# Minibinder substitutions against a Mesorhizobium methyltransferase

A loop phenylalanine, contacted by two binder helices at once, marks this site on a class I SAM-dependent methyltransferase from Mesorhizobium. The starting design is a 69-residue, three-helix minibinder. All structures, and all judgments of whether binding rises, falls or holds, are computed rather than measured.

Target sequence: MLAPGQVARKVLGRHFEPVGNVYRRVFVNLNLIADFLDRELPNGAKILDIGGGDGALIERLLNRRPDLAVTMCDLAPSIGTFLSDVNRARVELLPATDLASVTGLYDAVTISDVIHHVPVDQRGAFFKSLADSCERWACRKIILKDIEPGGVRATLSLLADRHITGDKHVVLFSRSDFAVMARRYFPKAQRVSALPDWPNYCEMLTW

Starting binder: MPTLDEAFDDLISMLAKLKEAGDISLARSAIKLILYIAASDEDDDDEREELLRMYERLRKHFEEYMRRQ

Predicted starting complex, target first:
């Protein structure tokens, strides 16, 4: 008799095969996005990671770039879940912290999988606060990663977030939605798209 | 060193306890890893090892969290 979890894992894989392939690509793409960050961040850069939460991307970045100084802030009380002990010791962790209260100077800001948790009617205020804060931080580079809507993958990810986590207000934040916000709040910025471009997207603003 | 099947089973158990305790952030991390393992290519040794490293880190944080409860 197979263990219950062994059966559930196989059933999940079989019933969600097209979605599973896309979700595996989201996982594999973390390394490609870390490669992009490796190329685009200056030597010895000070990075503020906003809402990165679990540290999956930051772990991969720090493995490539031990020269970086990273501060992670998140409203969540528990952050850095996937950081190794070595990298966790190198990161300043600011749990339960609003970005507006963060001080210091930063060469770049990273934002991973945050905006789809921000209620739609509050996204303007979020980007205004981010723009004001970048002025305080003397920061002229933002790298944003999120999930492009559409397809079975996006629908199932949305349902998993809403049902399992209790976050009933998750609305995906598309690349075109980001372009609108970038134009409005960072009108001098140049926007550069990274690979991968699907199903997660990664876009850099520089000014 | 657990198998991916053993990690999956343990993550399901962890998720139930995290939802009861109300830690959304850790629960979201557990859900994410459950889905990555379910979608994984079992024949890819590098992917399997990466997933198991993530599992061990999450398990360590879970144990620390539960001690503080």
């Amino acid at each position: 008799m197979l263990a219950p979890g062994q059966v559930a894992r196989k059933v999940l894989g079989r019933h969600f095969e097209p979605v599973g392939n896309v979700y595996r690509r989201v996982f594999v793409n973390l390394n490609l996005i870390a490669d992009f960050l490796d190329r685009e961040l200056p030597n010895g850069a000070k990075i503020l990671d906003i809402g990165g939460g679990d540290g999956a991307l930051i772990e991969r970045l720090l493995n490539r770039r031990p020269d970086l100084a990273v501060t992670m802030c998140d409203l969540a009380p528990s952050i850095g879940t996937f950081l190794s002990d070595v990298n966790r010791a190198r990161v300043e962790l600011l749990p339960a912290t609003d970005l507006a209260s963060v001080t210091g100077l930063y060469d770049a800001v990273t934002i991973s999988d945050v905006i789809h948790h921000v209620p739609v009617d509050q996204r303007g205020a979020f980007f205004k606060s981010l723009a004001d804060s970048c002025e305080r931080w003397a920061c002229r580079k933002i790298i944003l990663k999120d999930i492009e809507p559409g397809g079975v993958r996006a629908t199932l990810s949305l349902l998993a977030d809403r049902h399992i986590t209790g976050d009933k207000h998750v609305v995906l934040f598309s690349r075109s939605d980001f372009a609108v916000m970038a134009r409005r709040y960072f009108p001098k910025a140049q926007r550069v798209s990274a690979l991968p471009d699907w199903p997660n997207y990664c876009e850099m603003l520089t000014w | 060193m657990p198998t991916l099947d053993e990690a999956f089973d343990d993550l399901i158990s962890m998720l139930a306890k995290l939802k009861e305790a109300g830690d959304i952030s850790l629960a979201r991390s557990a859900i994410k890893l459950i889905l990555y393992i379910a979608a994984s290519d079992e024949d890819d040794d590098d992917e399997r090892e990466e997933l198991l490293r993530m599992y061990e880190r999450l398990r360590k944080h879970f144990e620390e969290y539960m001690r503080r409860q």

Each step makes two substitutions in the current lead, initially the starting design.

## 1. L15Y and Y36M

Binder L15, in helix 1, packs against target I164, and Y36, in helix 2, against target Y23 and F27. The binder bearing L15Y and Y36M is predicted to engage the target less tightly than the current lead. M36 keeps both aromatic partners and adds target R24, but Y15 only grazes I164, and binder K32 loses its salt bridge to target D54. Either a poorly fitting tyrosine or the missing ring could be responsible.

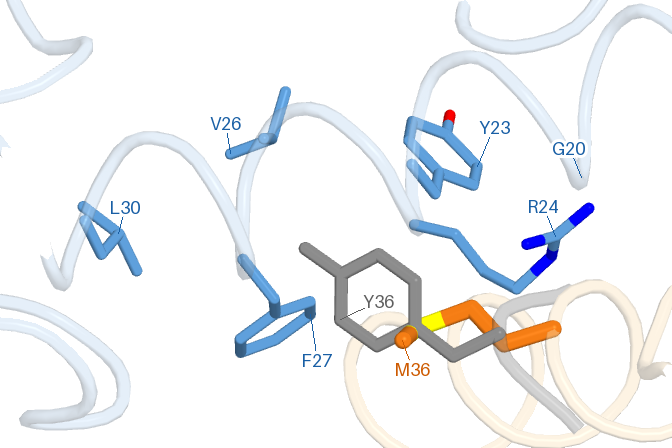
Y36M near target Y23, R24 and F27, with the old side chain gray, the new one orange and target residues blue. Only one of the repeated predictions is pictured each time, with dashes for its possible hydrogen bonds; a bond that most other predictions lack is treated as absent in the text.

## 2. A39Q and L51Y

Binder A39, in helix 2, rests against target G20 and R24, while L51, in helix 3, touches target F27. In our computational screen, the pair is predicted to weaken binding sharply. No reliable complex emerges. Both replacements are larger, and crowding is plausible, especially opposite a glycine, where helices can approach closely.

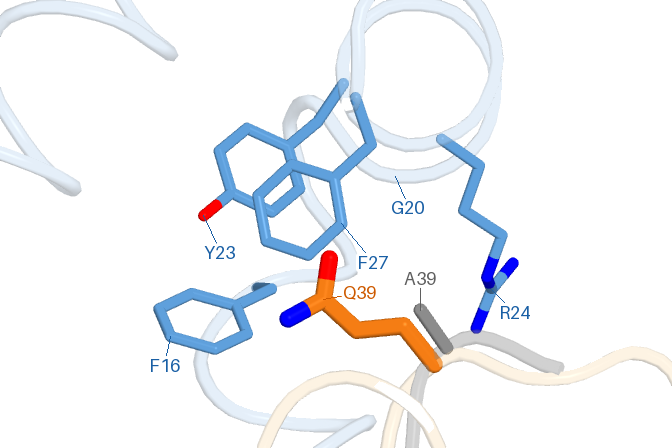
A39Q near target G20, Y23 and R24.

## 3. D9S and L58Q

Binder D9, in helix 1, hydrogen-bonds to the backbone of target G5, and L58, in helix 3, contacts target T81 and F82. The computed verdict is greatly reduced binding. S9 loses the hydrogen bond, and Q58 retains only T81. Giving up both a polar anchor and hydrophobic cover for F82 probably explains the decline.

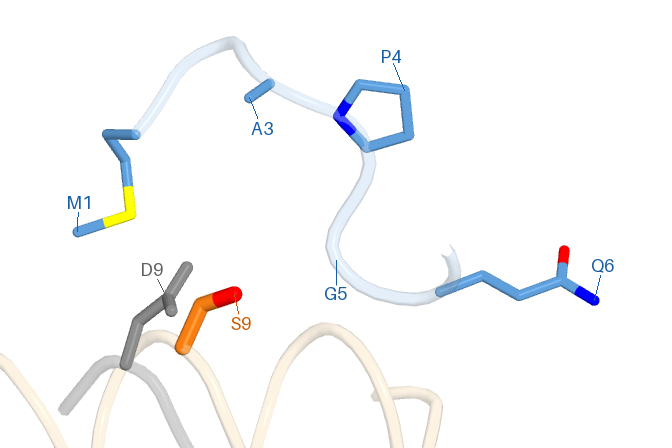
D9S near target P4, G5 and Q6.

## 4. L33A and L51M

Binder L33, in helix 2, lies against target F82, and L51 against target F27. The predicted effect on affinity is strongly detrimental. The model cannot place the binder with confidence. Alanine may leave a cavity beside F82, although a contribution from methionine cannot be excluded.

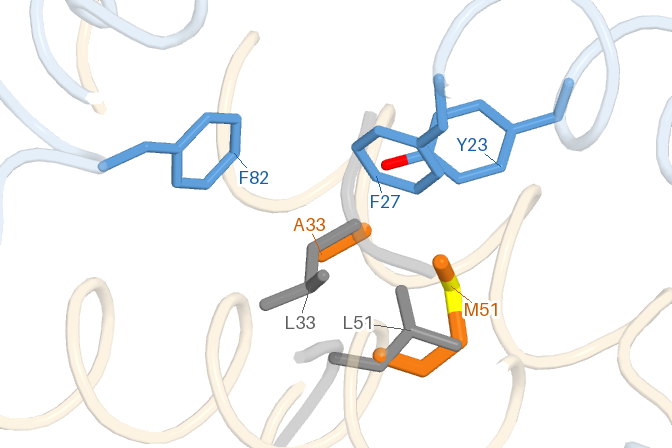
L33A and L51M with target Y23, F27 and F82.

## 5. D5I and S29Y

Binder D5, in helix 1, touches target Q6 and forms a salt bridge with target R9. S29, in helix 2, abuts target F82. This variant is expected to engage the target far less tightly than the current lead. Its placement is uncertain. Isoleucine cannot pair with arginine, and tyrosine may be too bulky for the space beside F82.

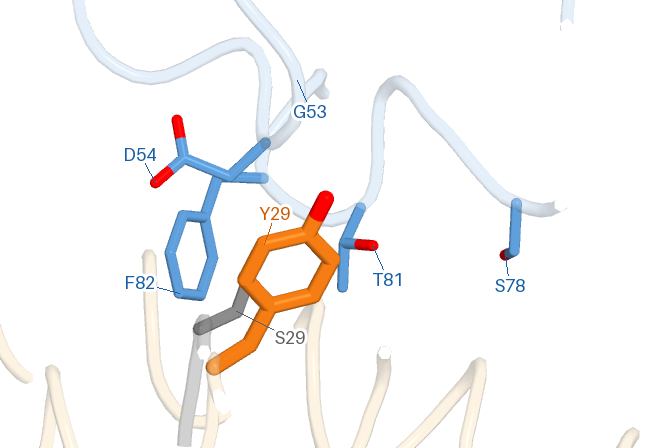
S29Y near target S78, T81 and F82.

## 6. K19D and R57K

Binder K19, in helix 1, packs against target I164. R57, in helix 3, pairs with target E59, hydrogen-bonds to the F82 backbone and contacts F82 through S84. The screen predicts much weaker binding. There is no dependable structure to inspect. Aspartate lacks lysine's long aliphatic stem, which may matter at I164, but the effect of R57K is inseparable.

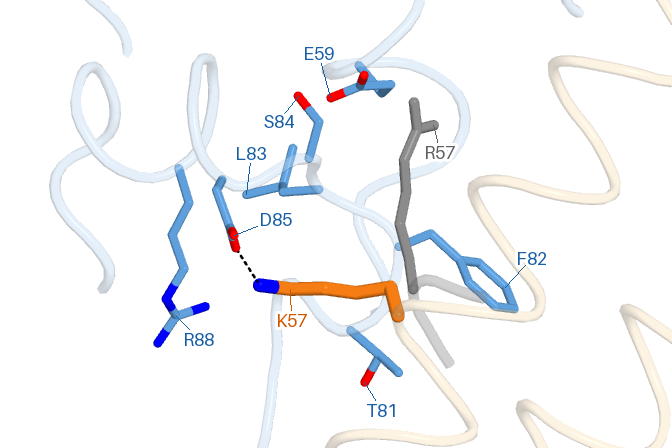
R57K near target E59, F82, L83 and S84.

## 7. D23P and I37R

Binder D23, in a loop, has no stable target contact, and I37, in helix 2, only brushes target R9. The modelled verdict is severely reduced binding. No convincing complex forms, and the original contacts do not explain why. Proline might distort the binder loop, or the new arginine might repel R9.

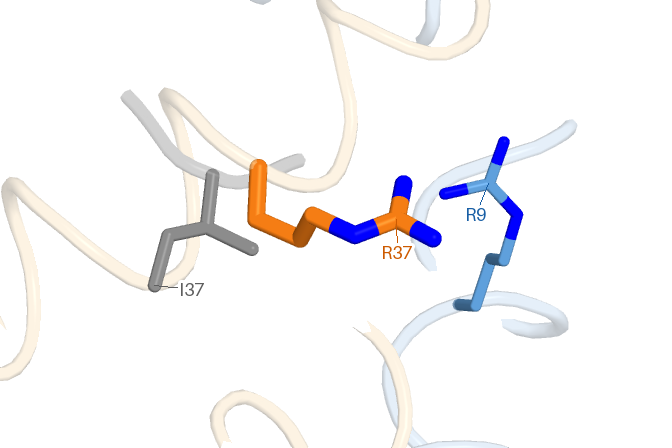
I37R near target R9.

## 8. L51E and K60F

In helix 3, binder L51 touches target F27, and K60 forms a salt bridge with target D85. The expected effect on affinity is detrimental. Neither new residue holds a steady target contact. Glutamate likely suits the aromatic surface poorly, and phenylalanine cannot replace the ion pair.

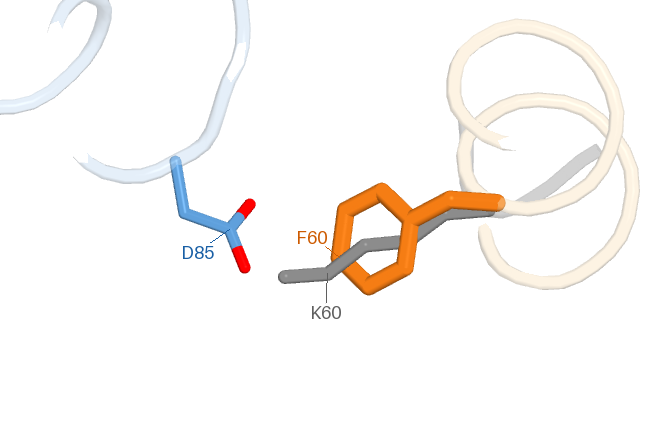
K60F near target D85.

## 9. L35M and L51H

Binder L35, in helix 2, contacts target Y23, and L51 contacts target F27. The binder bearing both substitutions is predicted to engage the target about as tightly as the current lead, which is retained. M35 keeps Y23 and adds target L12, while H51 stays against F27. Preserved packing suggests that neither position strictly requires leucine.

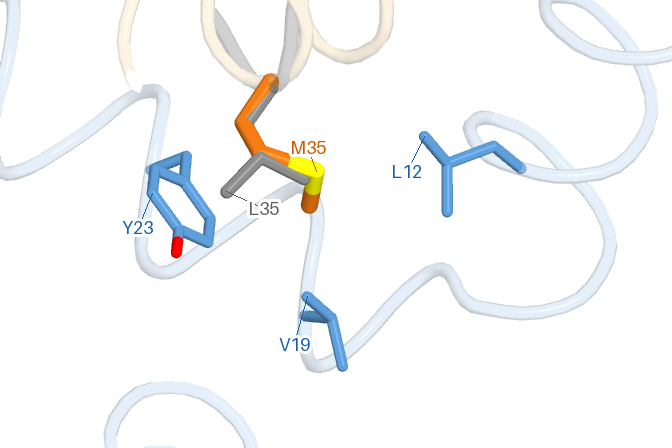
L35M near target L12, V19 and Y23.

## 10. L35G and A39G

One turn apart in helix 2, binder L35 meets target Y23, and A39 meets target G20 and R24. Our screen predicts stronger binding, and this design becomes the current lead. Both glycines barely reach those partners, and the salt bridge from binder D44 to R24 disappears, so the contacts do not explain the gain. Glycine usually destabilizes helices, but here less bulk may let the two proteins settle together better.

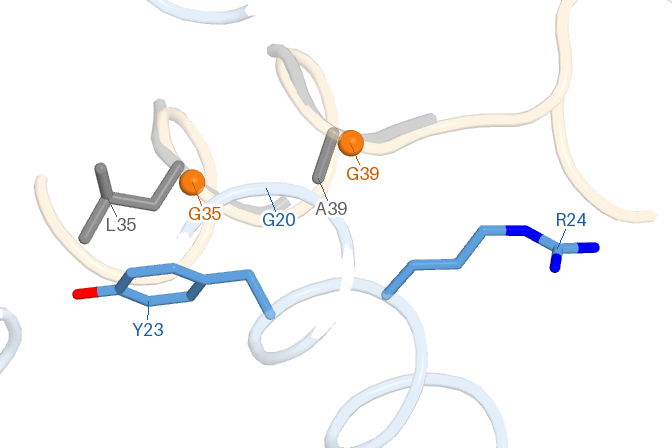
L35G and A39G near target G20, Y23 and R24.

## 11. D5E and L15T

In the current lead, binder D5 hydrogen-bonds to target Q6 and pairs with target R9, while L15 touches target I164. The computed verdict is essentially unchanged binding, so neither substitution is kept. T15 still contacts I164, but E5 loses both polar interactions and only skims target A3. The D5 salt bridge thus appears dispensable, which points tentatively to S29Y in step 5.

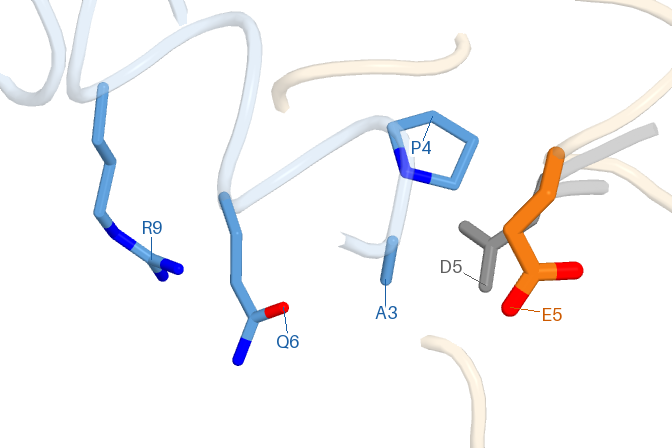
D5E near target A3, Q6 and R9.

## 12. S29T and R57L

Binder S29 touches target F82. R57 pairs with target E59, hydrogen-bonds to the F82 backbone and contacts F82 and S84. The predicted effect on affinity is beneficial, and both substitutions join the glycines in the current lead. T29 contacts target T81 as well as F82, and L57 packs against F82. Binder R53 takes over the backbone hydrogen bond, despite approaching the like-charged target R60. Better nonpolar enclosure of F82 is a likely reason, though neither substitution is tested alone.

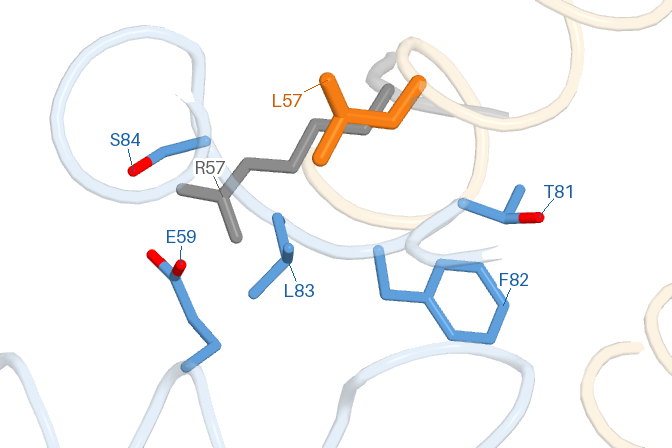
R57L near target E59, F82 and S84.

## 13. F8V and L51F

Binder F8, in helix 1, lies across target A8, R9 and L12, while L51 touches target F27. This variant is predicted to engage the target much less tightly than the current lead. V8 loses all three partners and scarcely reaches target G5, whereas F51 keeps F27. The vacated patch is the more evident cause, though F51 may also disturb its neighbors.

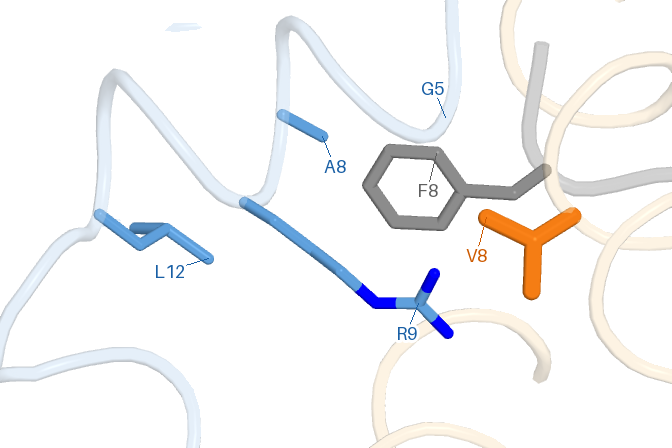
F8V near target G5, A8, R9 and L12.

## 14. E42L and L51Q

Binder E42, in the loop after helix 2, forms a salt bridge with target R9, and L51 contacts target F27. The screen predicts weakened binding. L42 hardly touches R9, and Q51, like E51 earlier, makes no lasting contact. Losing charge pairing at one site and hydrophobic packing at the other probably accounts for the result.

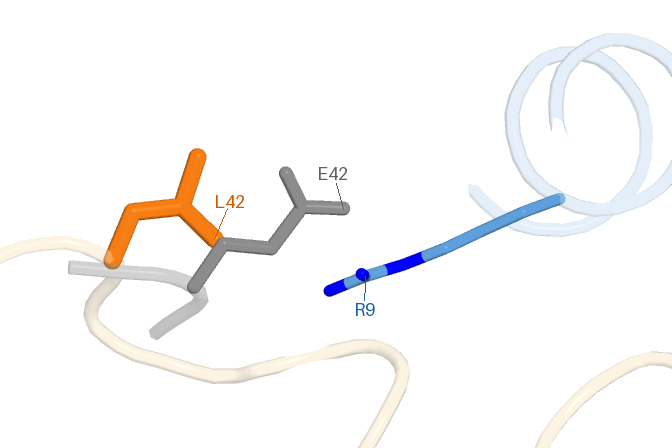
E42L near target R9.

## 15. G35L and Y36W

Binder G35 sits just within reach of target Y23, and Y36 packs against target Y23, V26 and F27. The modelled verdict is greatly reduced binding. L35 regains Y23, W36 exchanges V26 for target L30, and binder R53 loses its hydrogen bond to the target F82 backbone. The combined bulk may displace helix 2, consistent with step 10.

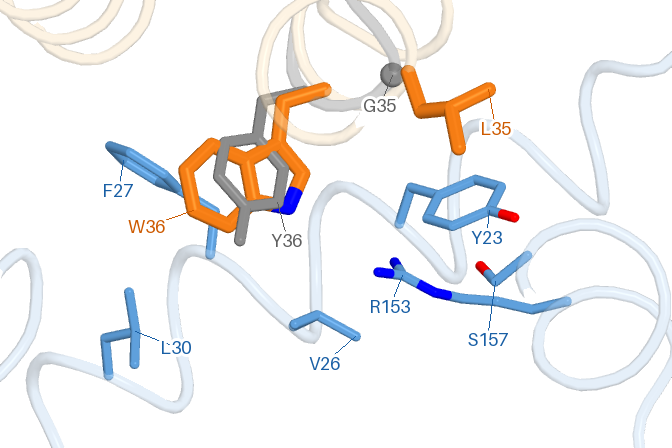
G35L and Y36W near target Y23, V26, F27 and L30.

## Final design and target preferences

The best design comes from step 12 and carries S29T, L35G, A39G and R57L. It has a confidently modelled interface and is predicted to bind far better than the starting design.

Final binder: MPTLDEAFDDLISMLAKLKEAGDISLARTAIKLIGYIAGSDEDDDDEREELLRMYELLRKHFEEYMRRQ

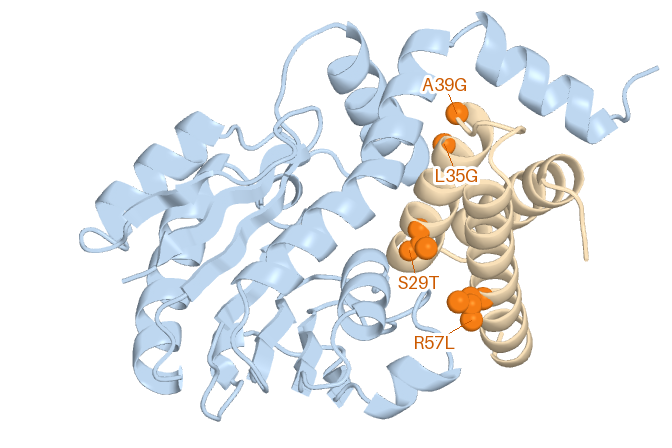
The final complex, with the target pale blue, the binder pale orange and side chains that differ from the start as orange spheres.

Because substitutions come in pairs, preferences at single positions remain inferences. The predictions favor nonpolar packing around two target phenylalanines: binder T29, L33, M54 and L57 around F82, and Y36, L51 and M54 against F27. They also favor a large ring at binder position 8, over target L12, and minimal side chains at 35 and 39, facing target G20, Y23 and R24. Target I164 accepts leucine or threonine at binder position 15.

Around this core, the predictions favor keeping binder D9 at the target G5 backbone, E42 at target R9 and K60 at target D85. The final model also pairs binder R28 and K32 with target D167 and D54, although neither is varied. Changes to avoid include large side chains at binder positions 29 and 39, added bulk at 35 and 36 together, shrinking F8 or L33, and glutamate or glutamine at 51.